The target is a UPF0033 domain-containing protein.

Target sequence: MDVKPNYTLDVRGEVCPVPDVETKRKLKTMQSGEVLEVLIDYPLSKERIPQGVKEVGGEVLAIEEIGPSEWRILIKKL

Starting antibody Fv, with each chain numbered sequentially: VH: QVQLQQSGAELMKPGASVKISCKATGYEEGPSYDEWVKQRPGHGLEWIGEINDNPALPHYNEKFKGKATFTADKSSNTAYMQLSSLTSEDSAVYYCAREEVGVNPADTYWGQGTSVTVSS VL: DIKMTQSPSSMYASLGERVTITCKASQDIGKLLNWFQQKPGKSPKTLIYRAHESQDGVPSRFSGSGSGQDYSLTISSLEYEDMGIYYCLQQFIYPLTFGSGTKLEIK

A model of the two together, with the target as the first chain:
Amino acid sequence: MDVKPNYTLDVRGEVCPVPDVETKRKLKTMQSGEVLEVLIDYPLSKERIPQGVKEVGGEVLAIEEIGPSEWRILIKKL
Amino acid sequence: QVQLQQSGAELMKPGASVKISCKATGYEEGPSYDEWVKQRPGHGLEWIGEINDNPALPHYNEKFKGKATFTADKSSNTAYMQLSSLTSEDSAVYYCAREEVGVNPADTYWGQGTSVTVSS
Amino acid sequence: DIKMTQSPSSMYASLGERVTITCKASQDIGKLLNWFQQKPGKSPKTLIYRAHESQDGVPSRFSGSGSGQDYSLTISSLEYEDMGIYYCLQQFIYPLTFGSGTKLEIK
């Protein structure tokens, strides 16, 4: 997905609960319509982050593999 | 307020490489993107790509992949662009710009430009 | 790639005139559009971001408007110092793309 993110949060090297907590914290500070890119390498985060961001008005636009055991998640603040 | 100082003009031979620096000074409150822009006479402004300041994550215009390489040094607050395999088509003024994010106003600051001339 | 169609390519205007420059995007860009001014021999200067927000220090005679695909920069009363080239830039989708520019000259 070619949308330019407004912010990038790199939580590679982190494990539960840090990726989820940090993503929610960042989304709370964002304005409606802004896009957050989250970089992860903890596989469970692919499931937890999408669920958790719903609580703070986030909509997942894409989850894309960017390397071996590395992903990016694009999240729009609603 | 941020000020951007670019490295000086370069006279280069075909096939060489050049590295342009862009040093930021002044107060910054939030994250930023460093943008790189090419301007040739008669061609307007052309976006080369950008690099996020943390993490250092580059995004290239497909047209410049393999030509331009971005790096950044957080400790010196300096962004770099290297141009490889220079040809006369690379002769231009190159600008860096720093775009603030997550603040209001979200200002953009421009460097003074770096002239690169590739001899024939 | 998003094509930015900027018009006019050049114009002459008189001091005190209201000037309008337009950019049309090939798709909806969600107001993620900036306007820049470049005076002869100088680097660009940002005037407007997010279609209608003024950068600090920009005179109030400059305003931006628009949404979706259609955007405008307006100078309410042209001053001598406003001569130069004006560019739009969309920042919604990679690659970021500039309009072709509008050269503004004063009679």

All structures and effects described here come from computational prediction of the complex and its interface, not from measurement.

The opening round makes H:P55T in CDR-H2, and computed binding goes up sharply. (H: and L: mark the antibody's heavy and light chains; unprefixed residues are the target's.) The starting design cannot be placed reliably on the target, whereas H:Thr55 rests against the strand residues Asp10 and Leu39, and its backbone hydrogen-bonds to Arg12. Removing proline frees a backbone NH and relaxes the loop, which may let it settle here. This design becomes the baseline.

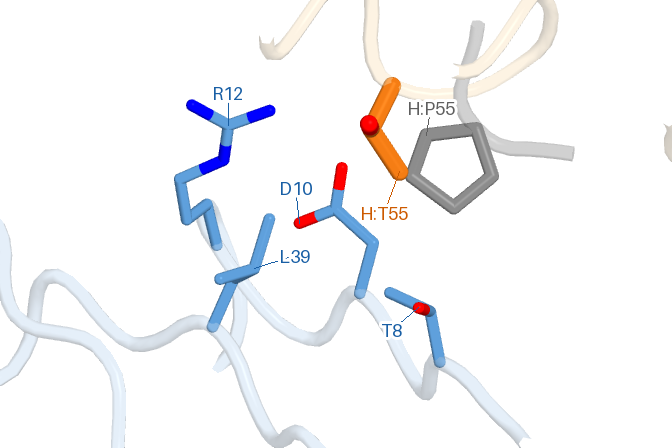
H:P55T, with the old side chain in gray, the new one in orange, and target residues Thr8, Asp10, Arg12 and Leu39 in blue. Throughout, dashed lines are the polar contacts of just the one model drawn; the description keeps to bonds found in a majority of the models.

L:I93Y+L:L96P, both in CDR-L3, is predicted to bind far worse and is dropped. In the baseline, L:Ile93 lies against Asp2 and Val3 and L:Leu96 against Lys4, all in the target's N-terminal segment. The variant has no dependable placement. Proline could distort the loop and remove support for Lys4, but this round cannot separate the two substitutions.

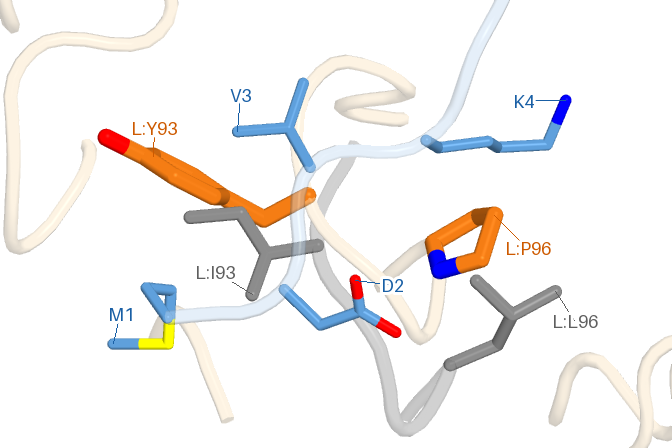
L:I93Y+L:L96P beside Met1, Asp2, Val3 and Lys4.

For H:Y33R+H:N52L the predicted effect is positive, and the pair enters the baseline. In CDR-H1, H:Tyr33 leaned on Lys4; H:Arg33 forms a salt bridge with Glu37, despite the nearby positive charges of Lys4 and Arg72. In CDR-H2, H:Asn52 only grazed Thr8, while H:Leu52 makes a hydrophobic contact with Leu39.

The binder also shifts. H:Thr55 and H:Leu57 leave Leu39 and L:Ile93 loosens from Val3, while H:Pro31 meets Asp10, H:Thr55 reaches Ile66, and H:Ala56 forms a main-chain hydrogen bond with Ile66. Either substitution, or the resulting rearrangement, could supply the gain.

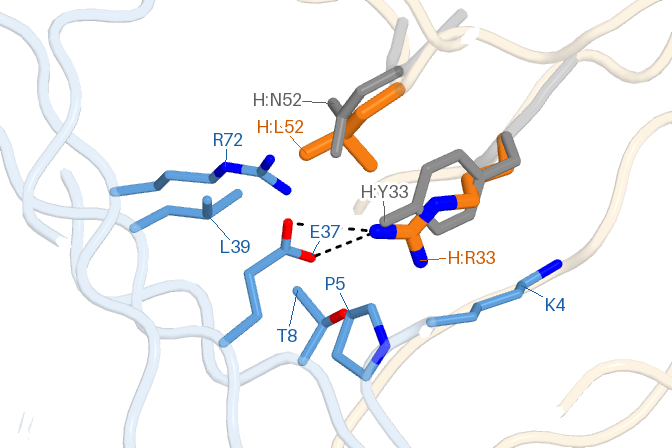
H:Y33R+H:N52L near Lys4, Glu37, Leu39 and Arg72, with the old binder superimposed on the new pose.

With H:V101N in CDR-H3, computed binding is essentially unchanged, so the baseline keeps valine. H:Val101 sits against Thr8, and the asparagine finds no lasting partner. H:Pro31 and H:Leu52 now touch Thr8 and H:Val103 touches Tyr7, perhaps compensating. Meanwhile the H:Pro31–Asp10 and H:Thr55–Ile66 contacts disappear, as does a main-chain hydrogen bond between H:Val103 and Thr8.

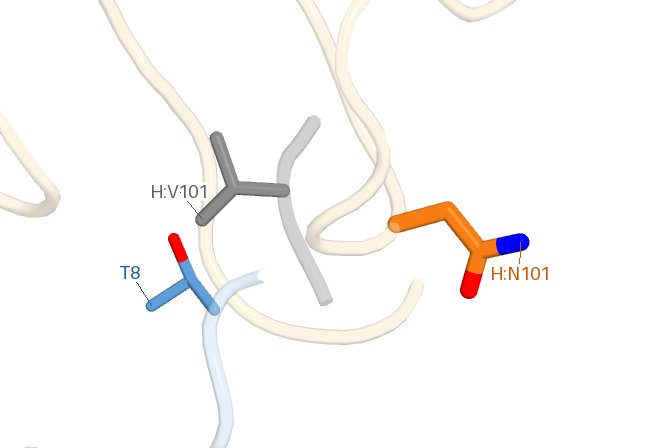
H:V101N next to Thr8.

The calculation strongly disfavors H:R33K+H:N54Y+H:A56V+H:E99D, and the set is discarded. H:Lys33 preserves the bridge to Glu37, and H:Val56 the backbone bond to Ile66. H:Asn54 brushed Arg12, Ile66 and Glu70, but the tyrosine engages nothing consistently. The clearest loss is in CDR-H3, where H:Glu99 formed a salt bridge with Lys4 and H:Asp99 does not. Aspartate is one methylene shorter and may simply fail to reach, though the other substitutions could contribute.

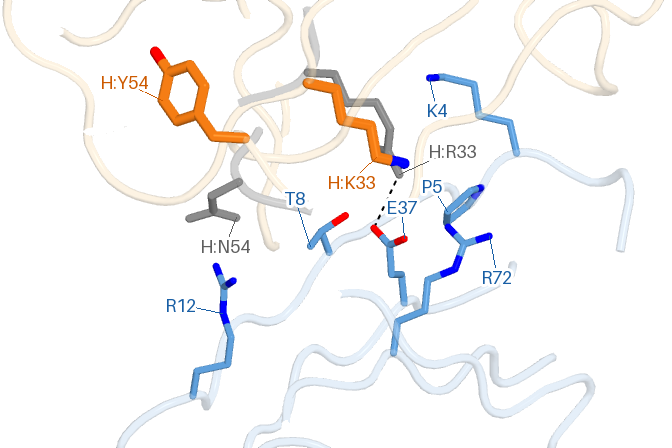
H:R33K and H:N54Y with Lys4, Thr8, Arg12, Glu37 and Arg72.

H:R33S+H:L52K is predicted to destabilize the complex greatly and is not kept. H:Ser33 loses touch with the target, and H:Lys52 takes over the salt bridge to Glu37 while giving up leucine's contact with Leu39. H:Thr55 returns to Leu39 and L:Gln91 settles against Lys4, but H:Pro31 leaves Asp10, and both H:Thr55 and H:Ala56 let go of Ile66. Pairing with Glu37 is apparently not enough when the surrounding fit is lost.

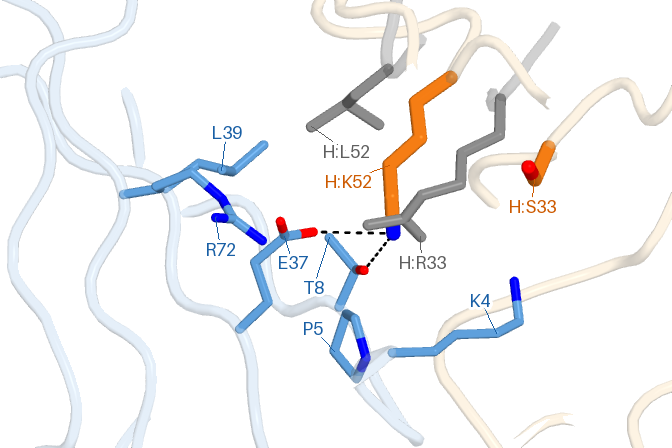
H:R33S+H:L52K among Lys4, Thr8, Glu37, Leu39 and Arg72.

Computed binding goes up with H:A106Q+L:Q91N+L:F92R+L:I93Y, which becomes the baseline. Position H:106 makes no persistent contact with either side chain, so the visible changes lie in CDR-L3. L:Asn91 sits against Lys4, which the glutamine only skimmed. L:Arg92 gives up phenylalanine's contact with Val3, retains the main-chain bond to Lys4, and adds hydrogen bonds to the Lys4 backbone and to Asn6. L:Tyr93 covers Met1 and Val3, where isoleucine made only glancing contact with Asp2 and Val3. Elsewhere, H:Arg33 is no longer close to Arg72.

Together these suggest a closer grip on the N-terminal segment, without singling out one substitution. The presence of L:Tyr93 here also points to L:L96P as the likelier problem in round 2, although the backgrounds differ.

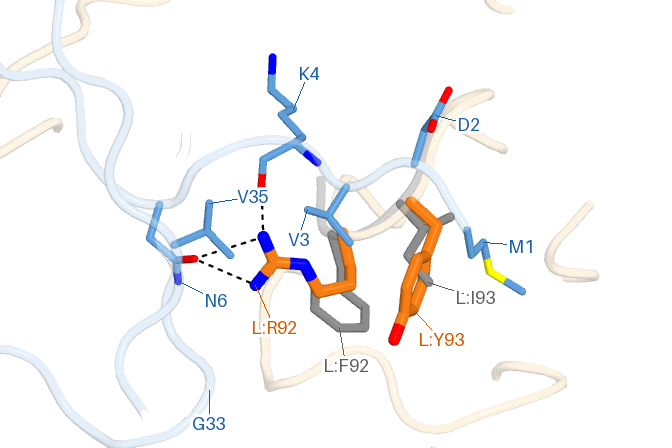
L:F92R and L:I93Y along Met1, Asp2, Val3, Lys4 and Asn6.

H:L52N+L:R92F restores two starting residues and is predicted to bind much worse, so the baseline stands. H:Asn52 loses Leu39 and just brushes Glu37. L:Phe92 regains Val3 and keeps the main-chain bond to Lys4, but cannot make arginine's additional hydrogen bonds. L:Arg50 trades its bond to the Asn6 backbone for a salt bridge with Glu34, H:Asn54 bonds to Arg12, and H:Thr55 touches Leu39, while H:Pro31 and H:Val101 release Asp10 and Thr8. The result supports leucine and arginine jointly, without dividing the credit.

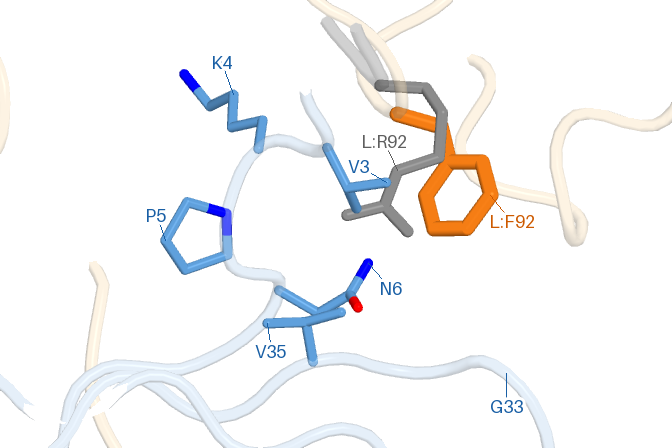
L:R92F near Val3, Lys4, Pro5 and Asn6.

H:E99Y+H:G102S, in CDR-H3, has a large negative predicted effect and is rejected. H:Tyr99 offers only a faint contact in place of the salt bridge to Lys4, while H:Ser102 maintains glycine's main-chain hydrogen bond with Thr8. The binder moves, and L:Arg92 loses its extra bond to the Lys4 backbone. As in round 5, the missing bridge is a plausible cause, though it is not tested alone.

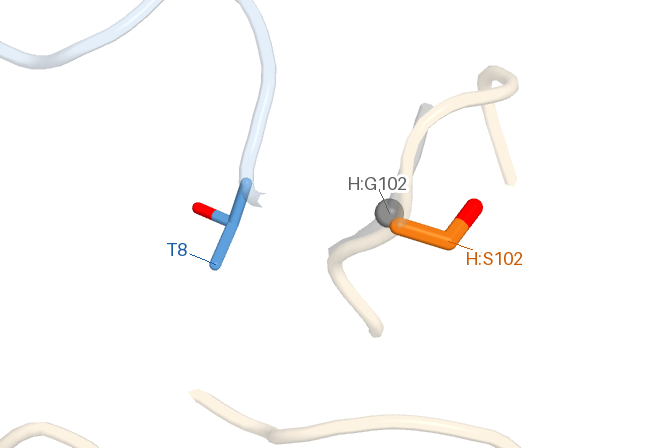
H:G102S beside Thr8.

Computed binding falls steeply with H:T55V+H:L57Y+H:E99D+L:Y93V, and none of these is retained. In the baseline, H:Thr55 touches Ile66, H:Leu57 nestles against Glu64, Ile66 and Arg72, H:Glu99 pairs with Lys4, and L:Tyr93 covers Met1 and Val3. The variant cannot be positioned with confidence, so there are no new contacts to explain the drop. It shares H:E99D with round 5, but several parts of the interface change at once.

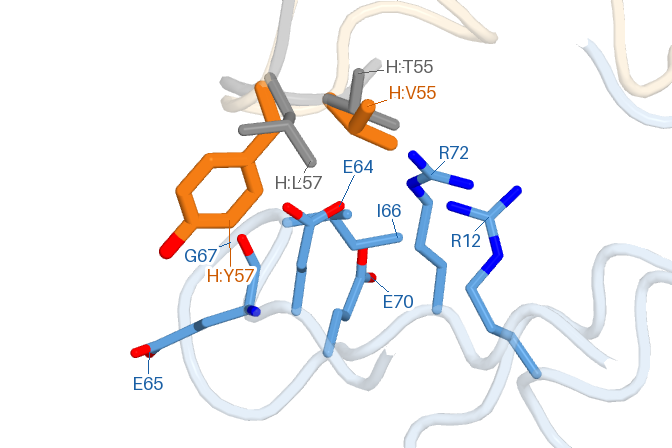
H:L57Y and H:T55V near Arg12, Glu64, Ile66 and Arg72, with the variant superimposed on the baseline pose.

H:G102D on its own is disfavored by the calculation, and glycine stays. The main-chain hydrogen bond to Thr8 gives way to slight contacts with Thr8, Leu9 and Asp10. The neighboring H:Val103 also loses its contacts with Leu9 and Lys26, including its backbone hydrogen bond to the latter. Since serine kept the Thr8 bond, the likely explanation is that a larger side chain holds the loop off this strand, possibly aided by repulsion from Asp10.

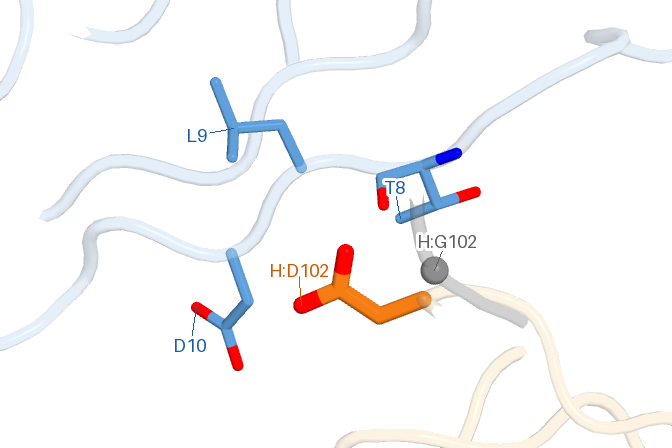
H:G102D against Thr8, Leu9 and Asp10.

H:E50H+L:Q27H+L:Y93M+L:L96I is predicted to bind far worse and is set aside. All the replaced residues hold the N-terminal segment: H:Glu50 in CDR-H2 forms a salt bridge with Lys4, L:Leu96 flanks that lysine, L:Gln27 in CDR-L1 touches Met1, and L:Tyr93 spans Met1 and Val3. No trustworthy pose emerges for the variant. Histidine cannot supply glutamate's negative charge, which may matter, but the cause remains unresolved.

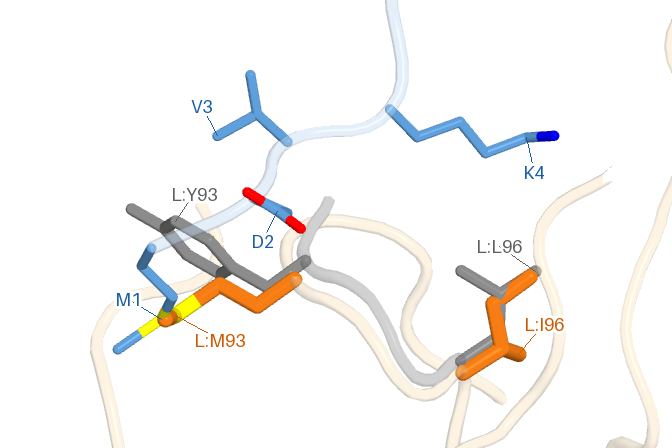
L:Y93M and L:L96I by Met1, Asp2, Val3 and Lys4, with the variant overlaid on the baseline pose.

The predicted effect of L:L32M+L:Y93H is strongly negative, leaving the baseline in place. In CDR-L1, methionine contacts Asn6 just as leucine does. L:His93 hydrogen-bonds to Asp2 but abandons Met1 and Val3, suggesting that a polar bond is a poor exchange for covering these hydrophobic residues. The heavy chain slips too: the main-chain bond to Thr8 passes from H:Gly102 to H:Val101, H:Val103 leaves Leu9, H:Pro31 moves from Asp10 to Thr8, and H:Gln106 meets Tyr7.

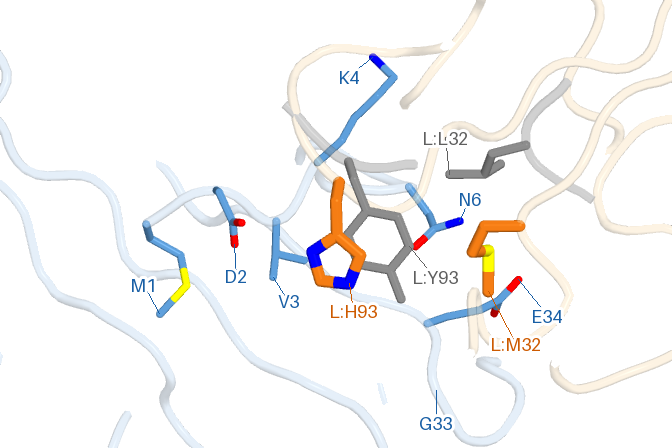
L:L32M+L:Y93H with Met1, Asp2, Val3, Lys4 and Asn6.

H:P105L+L:Y94R is predicted to destabilize the complex markedly and is not carried forward. H:Pro105 in CDR-H3 lies against Tyr7, a contact leucine does not sustain. In CDR-L3, L:Arg94 keeps tyrosine's main-chain bond to Asp2 and its contacts with Asp2 and Lys4, and adds a salt bridge to Asp2. However, it loses Val3 and brings positive charge near Arg72. The lost nonpolar contacts and the repulsion may outweigh the new bridge.

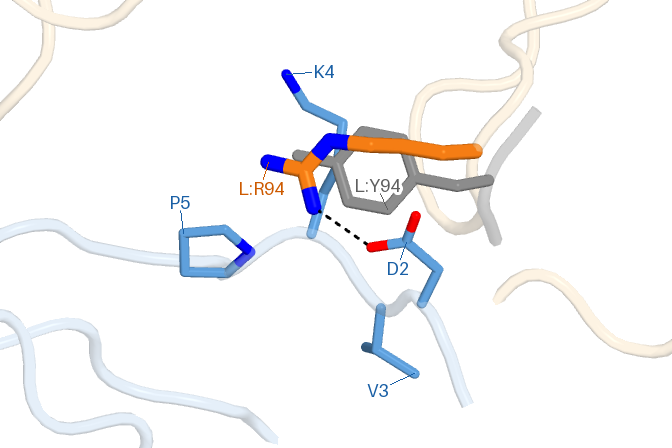
L:Y94R beside Asp2, Val3, Lys4 and Pro5.

With H:E35F+H:L52F+H:N54D+H:V103I, computed binding drops a long way, and the set is dropped. The baseline has H:Glu35 of CDR-H1 paired with Lys4, H:Leu52 on Leu39, and H:Val103 against Leu9 and Lys26, while H:Asn54 has no regular partner. The variant's placement is too uncertain to read contacts from. Replacing an acidic partner of Lys4 with a bulky, uncharged ring is a reasonable suspect, but is not isolated.

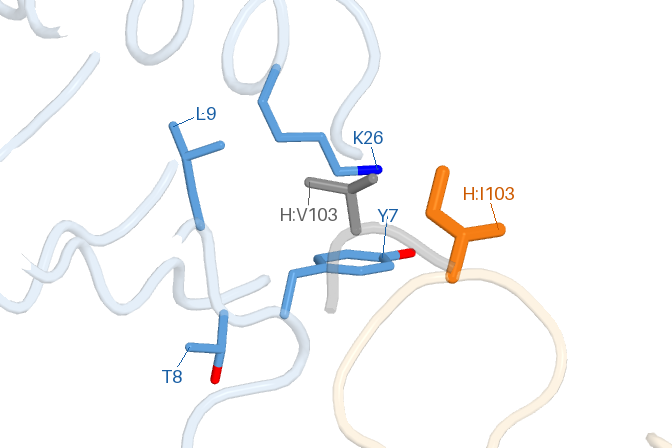
H:V103I near Tyr7, Thr8, Leu9 and Lys26, with the variant overlaid on the baseline pose.

The single substitution H:V103Y is predicted to bind worse, so valine remains. Tyrosine still lies against the helix residue Lys26 and keeps the backbone hydrogen bond to it, but loses Leu9. Compact valine touches both strand and helix, and the aromatic ring is probably too large to fit the same way.

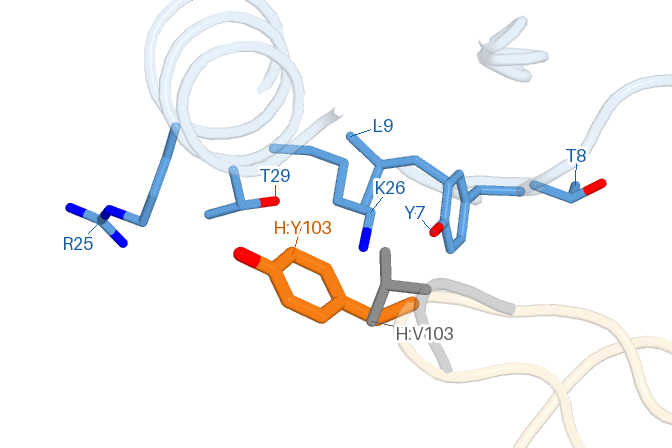
H:V103Y with Leu9, Arg25, Lys26 and Thr29.

H:R33W+H:G102L is heavily disfavored by the calculation and is not adopted. H:Trp33 only skims Lys4, Thr8 and Glu37, with no salt bridge. H:Leu102 grazes Thr8 and Leu9 and, like aspartate, loses the main-chain bond to Thr8. The H:Pro31–Asp10 and H:Leu52–Leu39 contacts and the H:Glu99–Lys4 bridge also vanish, consistent with added bulk pushing the heavy chain away from the target.

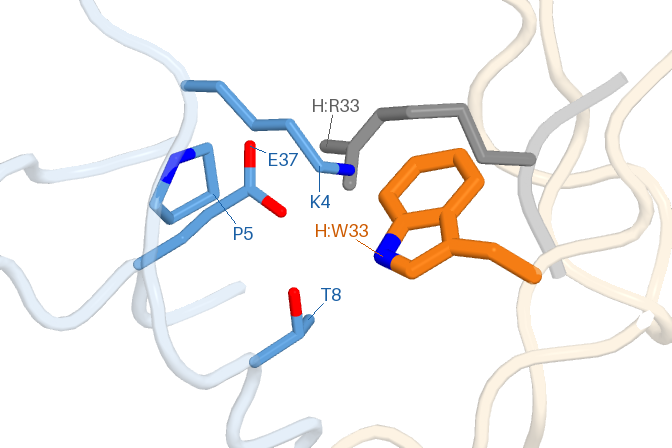
H:R33W near Lys4, Pro5, Thr8 and Glu37.

The best design overall is the round 7 baseline, carrying H:Y33R+H:N52L+H:P55T+H:A106Q+L:Q91N+L:F92R+L:I93Y. It is predicted to bind far better than the starting design, with a confidently modelled interface.

Final sequence: VH: QVQLQQSGAELMKPGASVKISCKATGYEEGPSRDEWVKQRPGHGLEWIGEILDNTALPHYNEKFKGKATFTADKSSNTAYMQLSSLTSEDSAVYYCAREEVGVNPQDTYWGQGTSVTVSS VL: DIKMTQSPSSMYASLGERVTITCKASQDIGKLLNWFQQKPGKSPKTLIYRAHESQDGVPSRFSGSGSGQDYSLTISSLEYEDMGIYYCLQNRYYPLTFGSGTKLEIK

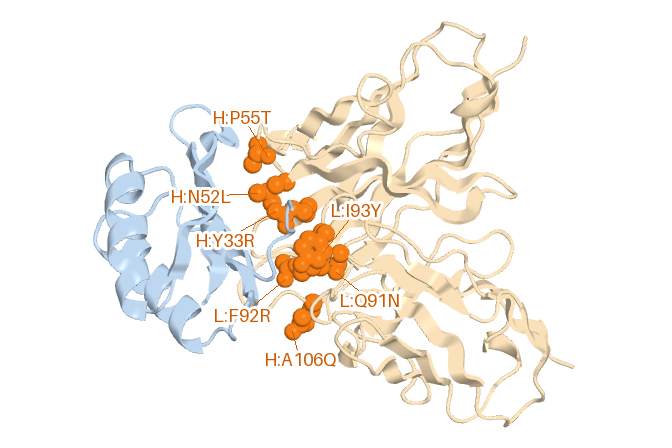
The final complex, with the target in pale blue, the binder in pale orange, and side chains that differ from the start as orange spheres.

The predictions favor a binder that surrounds Lys4 with glutamates at H:35, H:50 and H:99, flanked by L:Asn91, L:Tyr94 and L:Leu96. Along the rest of the N-terminal segment, they favor tyrosine at L:93 over Met1 and Val3, and arginine at L:92 to donate hydrogen bonds to the Lys4 backbone and Asn6.

On the target's strands, the preferred arrangement has arginine at H:33 for Glu37, leucine at H:52 for Leu39, and H:Thr55, H:Ala56 and H:Leu57 around Ile66. CDR-H3 does best with glycine at H:102 for backbone pairing with Thr8, a compact hydrophobic residue at H:103 between Leu9 and Lys26, and proline at H:105 against Tyr7. H:101 tolerates asparagine as well as valine.

Single substitutions argue against proline at H:55, aspartate at H:102 and tyrosine at H:103. Combined substitutions, which are less conclusive, argue against shortening or neutralizing the acids around Lys4, placing proline at L:96, adding bulk at H:102, and giving up nonpolar contact with Met1, Val3 or Leu39 for a new hydrogen bond or salt bridge.